Target: PRTRC system protein C, a bacterial protein

Target sequence: MALQVSGLPRKFEIKVGGTITTVDDPNPSLTPENVRDLLAVTYPEITSGSVQGPEMKKDCVLYKITSVVGVKG

Starting binder, a nanobody numbered sequentially along the chain shown: QVQLQESGGGTVQPGGSLKLSCSAAPESIPGILFIGWFRQAPGQEREFVAGILPAKGKLYYADSVKGRFTISRDNAMNAVYLQMNSVKAEDTAVYYCAAITPYIPGGHPTFTNYWGQGTQVTVSS

Predicted complex (target, then binder):
């Protein structure tokens, strides 16, 4: 069997309510910060969140979008 | 089928101005999360230029075009515009319009991209 070689897709990992969700790249031509803001329409917790990455994985380039940490207390 | 169409490309002298238009036809695209302009010069990756996040009315610009380009929209005409001022040789590229919509029939979030076919902008003396 031949291995299929292709460019690595980007994936975006967000944490919402303690749950980690991996979202497909909405558009590969958007900056990761544009992606954060687009996703924040659906996941307001990540509004202005930090975009961490890129992290090279076996099958993707991973970005992590941290939510703004809520103040405890 | 709904298509995006760009217009307004052409040749312009350095320091000049050009206005690009993008519209959906024959009908609007519902539920747009992000709509904007991208460009690709020969031998380069396609890059973001300017965009609109309609739900929040927020505008975005690549650093390379801030202060020179202005994105705007006309909801009645279902059109998006890119006003290019003070153009430079480095702005030479094919300019594409794209709209991003959600595609979630009840499962994992994913997205649909609508692209135009591109309009050439050439900045030359």
């Amino acid at each position: 069997m031949a291995l299929q070689v292709s460019g690595l897709p980007r994936k975006f990992e967000i944490k919402v309510g303690g749950t980690i969700t991996t979202v497909d790249d909405p558009n590969p031509s958007l900056t990761p910060e544009n992606v954060r803001d687009l996703l924040a329409v659906t996941y307001p917790e990540i509004t202005s969140g930090s975009v961490q990455g890129p992290e090279m994985k076996k099958d993707c380039v991973l970005y992590k979008i941290t939510s703004v940490v809520g103040v405890k207390g | 089928q709904v298509q995006l169409q760009e217009s307004g490309g052409g040749t312009v002298q350095p320091g000049g101005s050009l206005k690009l238009s993008c519209s959906a036809a024959p009908e609007s695209i519902p539920g747009i999360l992000f709509i904007g302009w991208f460009r690709q010069a020969p031998g380069q990756e396609r890059e973001f230029v300017a965009g609109i996040l309609p739900a929040k009315g927020k505008l975005y610009y690549a650093d390379s075009v801030k202060g020179r380009f202005t994105i705007s929209r006309d909801n009645a005409m279902n059109a998006v515009y890119l006003q290019m001022n003070s153009v430079k040789a480095e702005d030479t590229a094919v300019y594409y319009c794209a709209a991003i919509t959600p595609y979630i029939p009840g499962g994992h979030p994913t997205f649909t991209n609508y692209w135009g076919q591109g309009t050439q902008v050439t900045v030359s003396s």

Nothing here has been measured in a laboratory: the structures are computed, and each effect on affinity is a call made from a structure prediction model's own rating of the interface.

## Mutant 1: Asn113Asp

Asn113Asp, a change late in CDR3, is expected to reduce affinity plainly. In the starting design, the first incumbent, the Asn113 side chain hydrogen-bonds to the backbone of the target's Pro26 and to the target's Asn27, and also rests against Asn27. The model cannot place Asp113 reliably, so no replacement contacts can be read. Asp is close to Asn in size but carries a negative charge, which probably suits this hydrogen-bonding spot less well than a neutral amide. The incumbent stays.

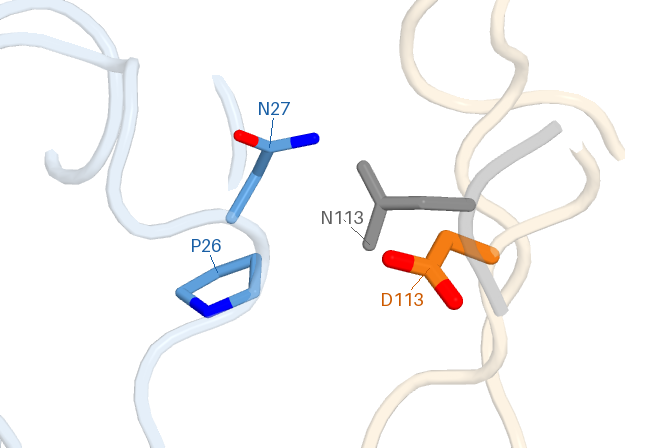
Asn113Asp beside the target's Pro26 and Asn27, with the old side chain in gray, the new one in orange and the target's residues in blue. Each close-up shows one of several predicted models, with close polar atoms joined by dashes; only those that persist from model to model count as bonds in the text.

## Mutant 2: Phe34Asn/Leu53Met/Lys56Val

With Phe34Asn in CDR1 and Leu53Met and Lys56Val in CDR2, predicted affinity falls sharply. In the incumbent, Phe34 lies against the target's Leu30 and Leu38, while Leu53 covers Asp37, Leu38 and Val41. Lys56 only grazes Ala40 and Thr47. None of the three new side chains has a dependable position in the model. A likely contributor is Asn34, which puts a small polar group where an aromatic ring met two leucines, but the three changes cannot be separated. The incumbent is kept.

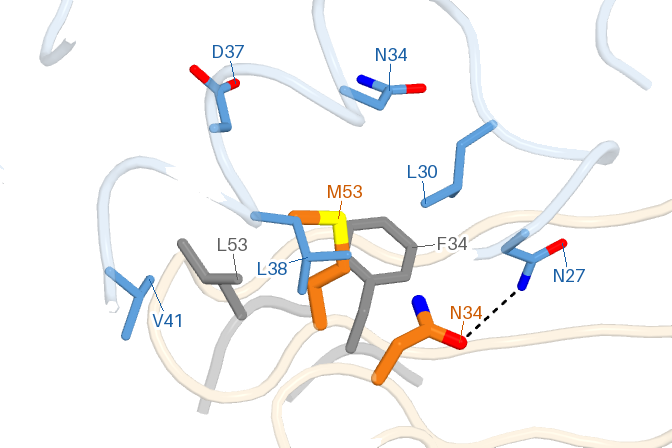
Phe34Asn and Leu53Met near the target's Leu30, Asn34, Asp37, Leu38 and Val41.

## Mutant 3: Leu33Trp/Tyr60Arg/Asn113Phe

Leu33Trp in CDR1, Tyr60Arg in CDR2 and Asn113Phe in CDR3 are together expected to reduce affinity by a large margin. Before the changes, Leu33 touches the target's Leu38, Tyr60 hydrogen-bonds to and lies against Asp37, and Asn113 makes its two hydrogen bonds at Pro26 and Asn27. The new side chains are all poorly defined. Phe113 has no side-chain group able to form those hydrogen bonds, which may explain part of the loss. Arg60 brings a positive charge towards Asp37, yet any benefit is not enough to rescue the trio. Nothing is carried forward.

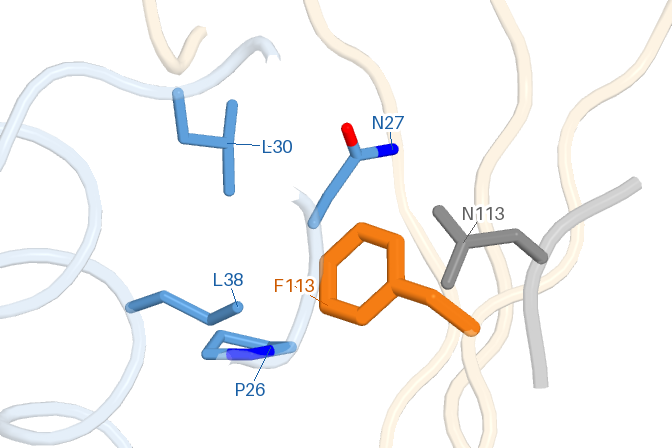
Asn113Phe near the target's Pro26, Asn27, Leu30 and Leu38.

## Mutant 4: Phe34Val

Phe34Val stands alone here, and predicted affinity drops sharply. This result isolates the CDR1 position: Phe34 contacts the target's Leu30 and Leu38, and the model finds no trustworthy placement for Val34. Valine is still hydrophobic, so greasiness alone does not seem to be enough. The inference is that the site needs the larger, aromatic side chain to cover the two leucines. The incumbent remains the starting design.

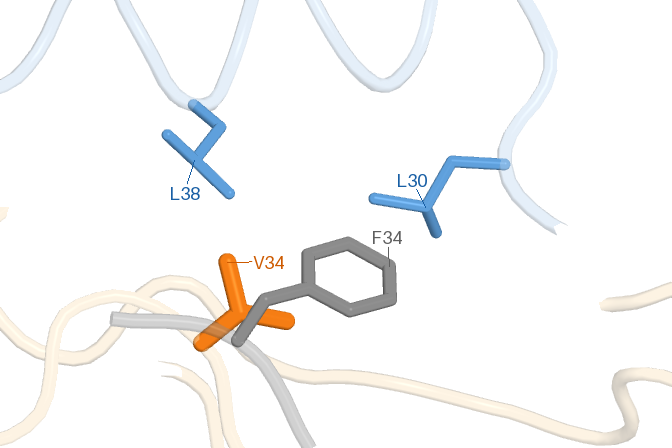
Phe34Val beside the target's Leu30 and Leu38.

## Mutant 5: Lys56Arg/Tyr60Phe/His108Pro

Combining Lys56Arg and Tyr60Phe in CDR2 with His108Pro in CDR3 leaves predicted affinity essentially unchanged. Phe60 still lies against the target's Asp37 but gives up the hydrogen bond made by Tyr60. Arg56 now rests on Val41, where Lys56 had only fleeting contact with Ala40 and Thr47. Pro108 loses the light touch that His108 had on Thr22 and Asp24, and Leu53 lets go of Val41. Gains and losses may offset one another; at least in this company, the Tyr60 hydrogen bond looks dispensable. With no improvement, the incumbent stays.

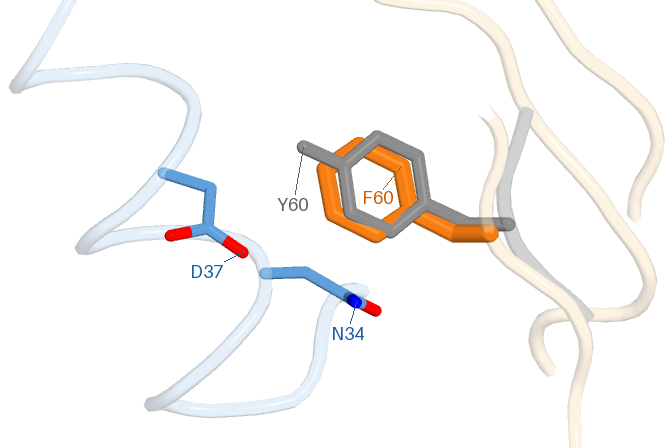
Tyr60Phe beside the target's Asn34 and Asp37.

## Mutant 6: Leu33Ile/Phe111Val/Asn113Leu

Leu33Ile in CDR1 plus Phe111Val and Asn113Leu in CDR3 is expected to reduce affinity greatly. In the incumbent, Leu33 meets the target's Leu38, and Phe111 spans Val23, Pro26, Leu38 and Leu39. Asn113 supplies the hydrogen bonds at Pro26 and Asn27. The modelled positions of the replacements are too uncertain to interpret. Val111 is much smaller than Phe, and Leu113 cannot hydrogen-bond through its side chain; either loss could matter, and this mutant does not say which dominates. The incumbent is unchanged.

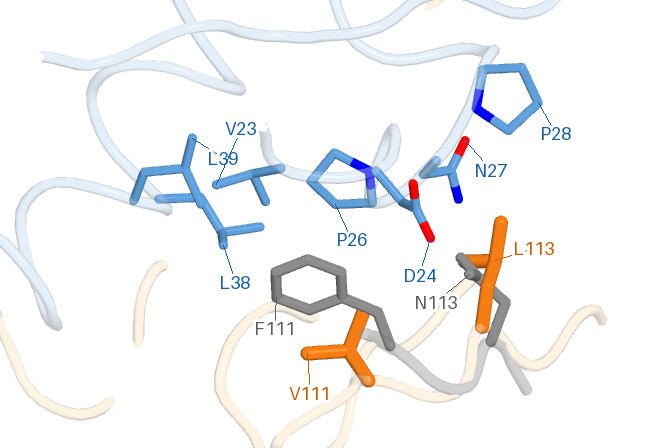
Phe111Val and Asn113Leu, laid onto the earlier design's pose, near the target's Val23, Pro26, Asn27, Leu38 and Leu39.

## Mutant 7: His108Leu/Phe111Tyr/Asn113Ile

For His108Leu, Phe111Tyr and Asn113Ile, all in CDR3, the prediction is a large fall in affinity. His108 makes only marginal contact with the target's Thr22 and Asp24, so more seems to be at stake at the other two positions. Phe111 sits among Val23, Pro26, Leu38 and Leu39, and Asn113 hydrogen-bonds at Pro26 and Asn27. No replacement settles into a reliable position. Ile113, like other hydrocarbon side chains, cannot replace the amide's hydrogen bonds, a plausible though unisolated cause. The incumbent holds its place.

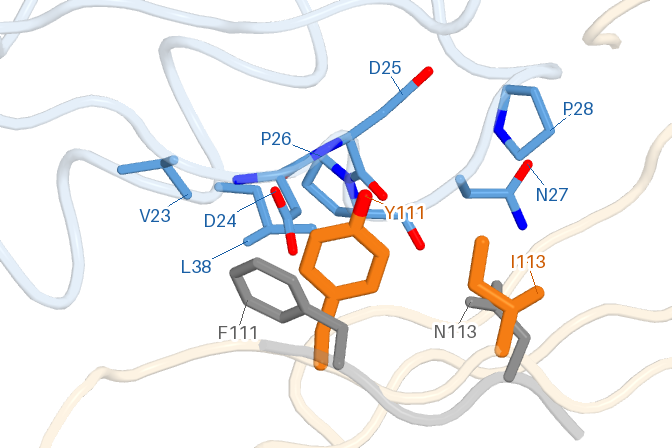
Phe111Tyr and Asn113Ile, laid onto the earlier design's pose, near the target's Val23, Pro26, Asn27 and Leu38.

## Mutant 8: Leu33Pro/Phe34Asp/Phe111Leu

Leu33Pro and Phe34Asp, neighbors in CDR1, join Phe111Leu in CDR3, and predicted affinity falls steeply. All three original side chains touch the target's Leu38; Phe34 also reaches Leu30, and Phe111 also reaches Val23, Pro26 and Leu39. The replacements have no well-defined positions. Asp34 would set a negative charge against leucines, a poor chemical match and a likely part of the problem, though the other two changes may contribute. The incumbent is retained.

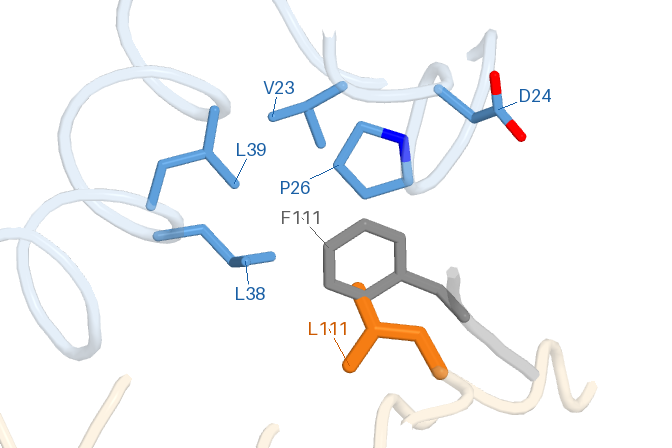
Phe111Leu, laid onto the earlier design's pose, near the target's Val23, Pro26, Leu38 and Leu39.

## Mutant 9: Phe34Met/Ile100Leu/Thr110Tyr

Phe34Met in CDR1, with Ile100Leu and Thr110Tyr in CDR3, is expected to reduce affinity strongly. Phe34 meets the target's Leu30 and Leu38; Ile100 contacts the same pair plus Asn27; Thr110 does little more than brush Asp24. The model gives no firm position for any of the new residues. Met34 is hydrophobic and fairly long but not aromatic, so the result fits a preference for Phe at 34, without proving that this change is responsible. The incumbent is still the starting design.

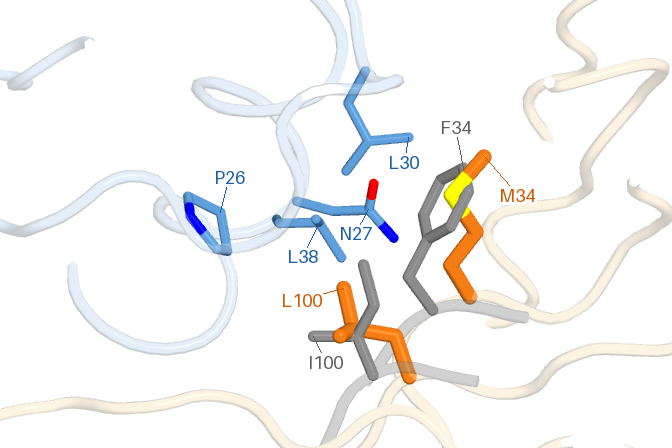
Phe34Met and Ile100Leu near the target's Pro26, Asn27, Leu30 and Leu38.

## Mutant 10: His108Asn/Pro109Leu

His108Asn and Pro109Leu, side by side in CDR3, are expected to enhance affinity plainly. Pro109 had only slight contact with the target's Asp24 and Tyr43, whereas Leu109 rests firmly on Thr42 and Tyr43. Asn108 loses His108's weak contact with Thr22 and Asp24, and Lys56 now reaches Val41. The new hydrophobic contact from Leu109 is the most visible candidate for the gain, though the pair was changed together. Both changes are carried forward in a new incumbent.

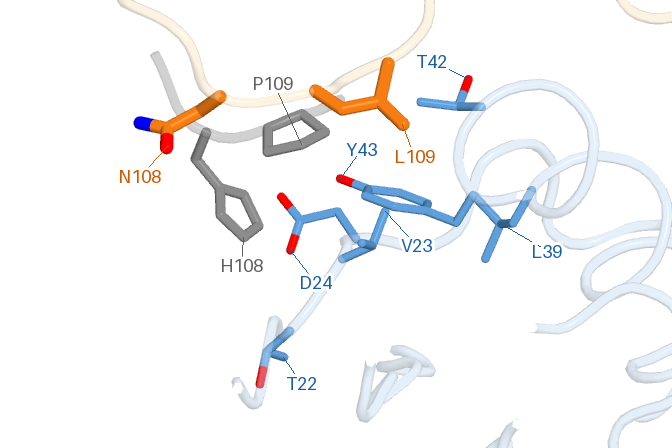
His108Asn and Pro109Leu near the target's Thr22, Asp24, Thr42 and Tyr43.

## Mutant 11: Gly31Ser/Pro54Lys/Asn108His

Gly31Ser in CDR1, Pro54Lys in CDR2 and Asn108His in CDR3, which restores the starting residue, together bring another plain rise in predicted affinity. The contacts do not explain it. Neither position 31 nor position 54 has a steady target contact before or after, and His108 merely skims the target's Thr22. Phe111 even loses its contacts with Val23 and Leu38, keeping Pro26 and Leu39. The credit therefore stays with the trio as a whole, which becomes part of the incumbent.

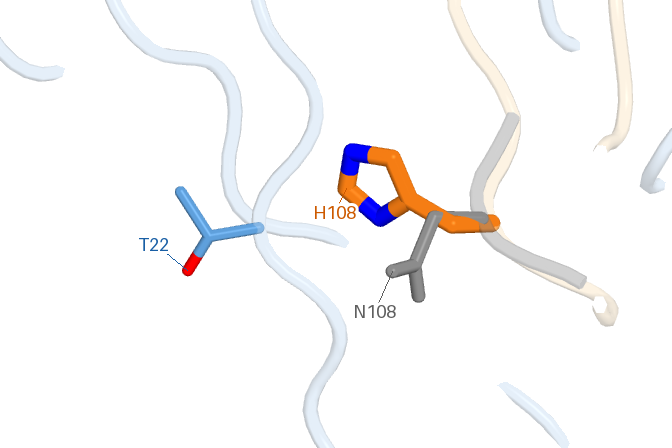
Asn108His beside the target's Thr22.

## Mutant 12: Tyr60Arg/Phe111Tyr/Asn113Phe

Tyr60Arg in CDR2 with Phe111Tyr and Asn113Phe in CDR3 is expected to reduce affinity drastically. In the current incumbent, Tyr60 touches the target's Asn34 and Asp37 and hydrogen-bonds to Asp37, Phe111 covers Pro26 and Leu39, and Asn113 keeps its hydrogen bonds at Pro26 and Asn27. None of the substitutes is confidently positioned. Phe113 again lacks a side-chain hydrogen-bonding group, a reasonable partial explanation, but the shares of the three changes remain unknown. The incumbent is not replaced.

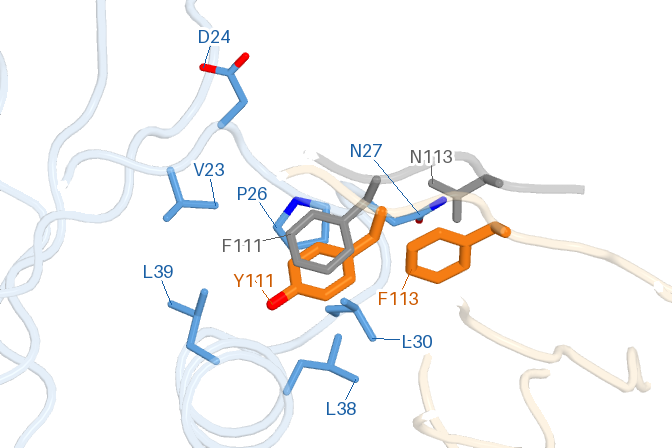
Phe111Tyr and Asn113Phe near the target's Val23, Pro26, Asn27, Leu38 and Leu39.

## Mutant 13: Leu109Val

Leu109Val, a single change in CDR3, sends predicted affinity sharply down. Val109 keeps the target's Tyr43 and picks up Val23, but loses Thr42. Phe111 meanwhile regains Val23 and Leu38. More contacts, then, do not guarantee a better prediction. Valine is the shorter side chain, and its loss of Thr42 may be what counts. Leu109 stays in the incumbent.

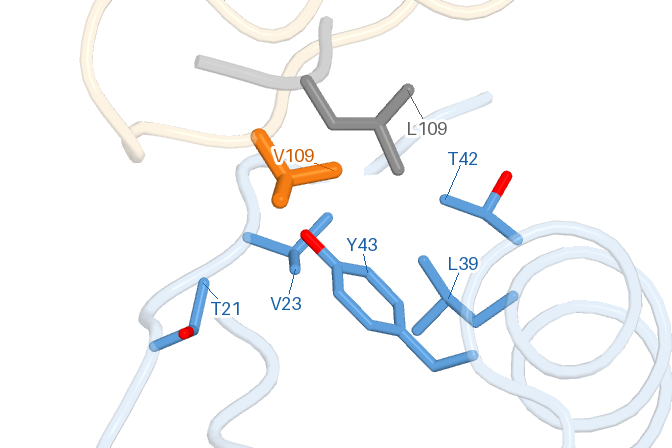
Leu109Val near the target's Val23, Thr42 and Tyr43.

## Mutant 14: Thr101Val

Thr101Val in CDR3 is expected to enhance affinity, again by a plain margin. Neither Thr101 nor Val101 makes a steady contact with the target, and no other contact changes are evident. The swap trades a polar side chain for a hydrophobic one of similar size, but the interface offers no explanation for the benefit. Because this change was made alone, the predicted gain does belong to it. Val101 enters the incumbent.

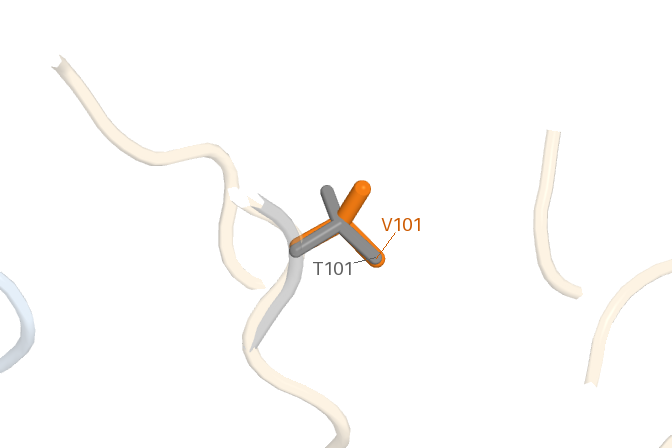
Thr101Val, with no target residue close enough to be drawn.

## Mutant 15: Lys56Arg/Tyr60Leu/Phe111Tyr

Lys56Arg and Tyr60Leu in CDR2, combined with Phe111Tyr in CDR3, produce a large predicted loss of affinity. Position 56 has no steady contact either way. Leu60 stays against the target's Asp37 but loses Asn34 and the hydrogen bond, while Tyr111 keeps Pro26 and Leu39 and adds Leu38. Elsewhere, Phe34 loses Leu30, and Phe48 exchanges Ser29 for Asn34. Loss of the aromatic ring at 60 may contribute, since Phe60 was tolerated in an earlier combination; Tyr111 cannot be ruled out. The incumbent stands.

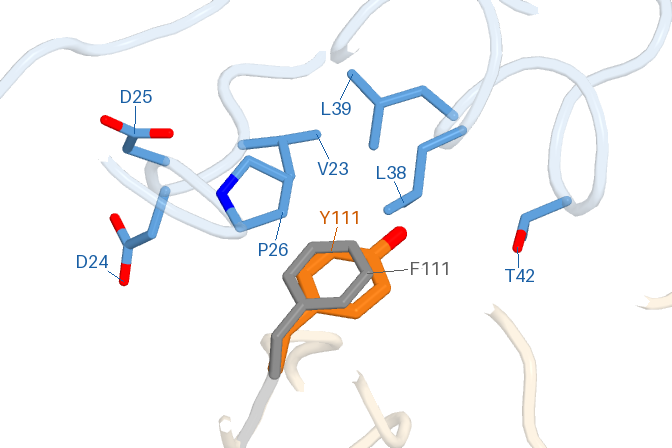
Phe111Tyr near the target's Val23, Pro26, Leu38 and Leu39.

## Mutant 16: Lys56Tyr/Leu109Val

Lys56Tyr in CDR2 and Leu109Val in CDR3 are together expected to reduce affinity severely. Tyr56 gains contact with the target's Val41, as does neighboring Ala55. At 109, the earlier exchange recurs: Val109 holds Tyr43 and gains Val23 but loses Thr42. Since Leu109Val alone already carries a large predicted penalty, it probably accounts for much of this one, and the added contacts at Val41 do not make up for it. The incumbent is kept.

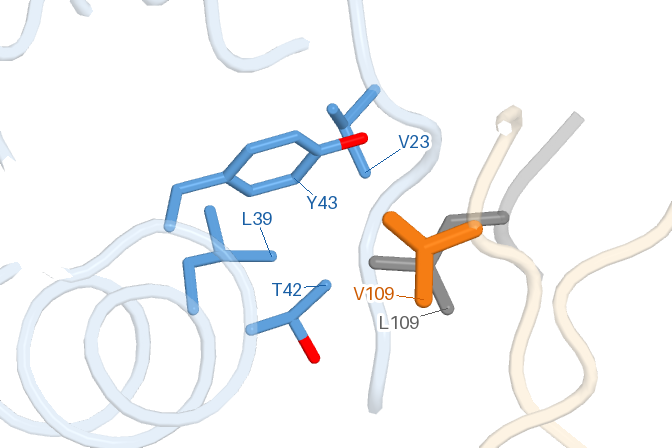
Leu109Val near the target's Val23, Leu39, Thr42 and Tyr43.

## The best design

The best design overall is the incumbent from Thr101Val. It differs from the start by Gly31Ser, Pro54Lys, Thr101Val and Pro109Leu, and its predicted affinity is far higher.

Final binder sequence: QVQLQESGGGTVQPGGSLKLSCSAAPESIPSILFIGWFRQAPGQEREFVAGILKAKGKLYYADSVKGRFTISRDNAMNAVYLQMNSVKAEDTAVYYCAAIVPYIPGGHLTFTNYWGQGTQVTVSS

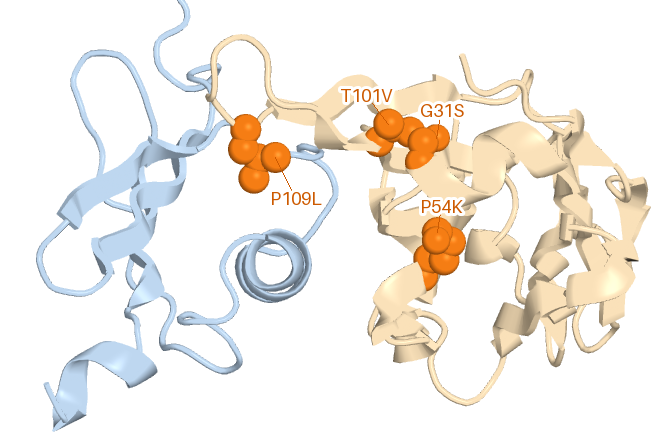
The whole final complex, with the target in pale blue, the binder in pale orange and the side chains that differ from the start as orange spheres.

## What this target wants from a binder

The predictions favor a hydrophobic binder surface over the target's Leu30, Leu38 and Val41, framed by a few polar contacts. Phe34 is the clearest requirement: Val alone is costly, and combinations containing Asn, Asp or Met also fail. Leu33, Leu53 and Ile100 support the same patch, but their replacements were tested only in groups, so keeping them is the cautious choice.

At 109, the predictions favor Leu, which reaches Thr42 and Tyr43; the shorter Val is best avoided. At 111, Phe is the safer option, since every combination with Val, Leu or Tyr does badly, although none isolates the position.

Asn113 suits the polar edge at Pro26 and Asn27. Asp alone is predicted to weaken binding, and hydrophobic replacements appear only in failing groups. Around the target's Asp37, Lys58 offers a salt bridge that was never tested by change. An aromatic residue at 60 looks preferable: Phe is tolerated in one combination, while those with Arg or Leu fail.

Finally, Val101 is favored without touching the target, a reminder that contacts are only part of what these predictions reward.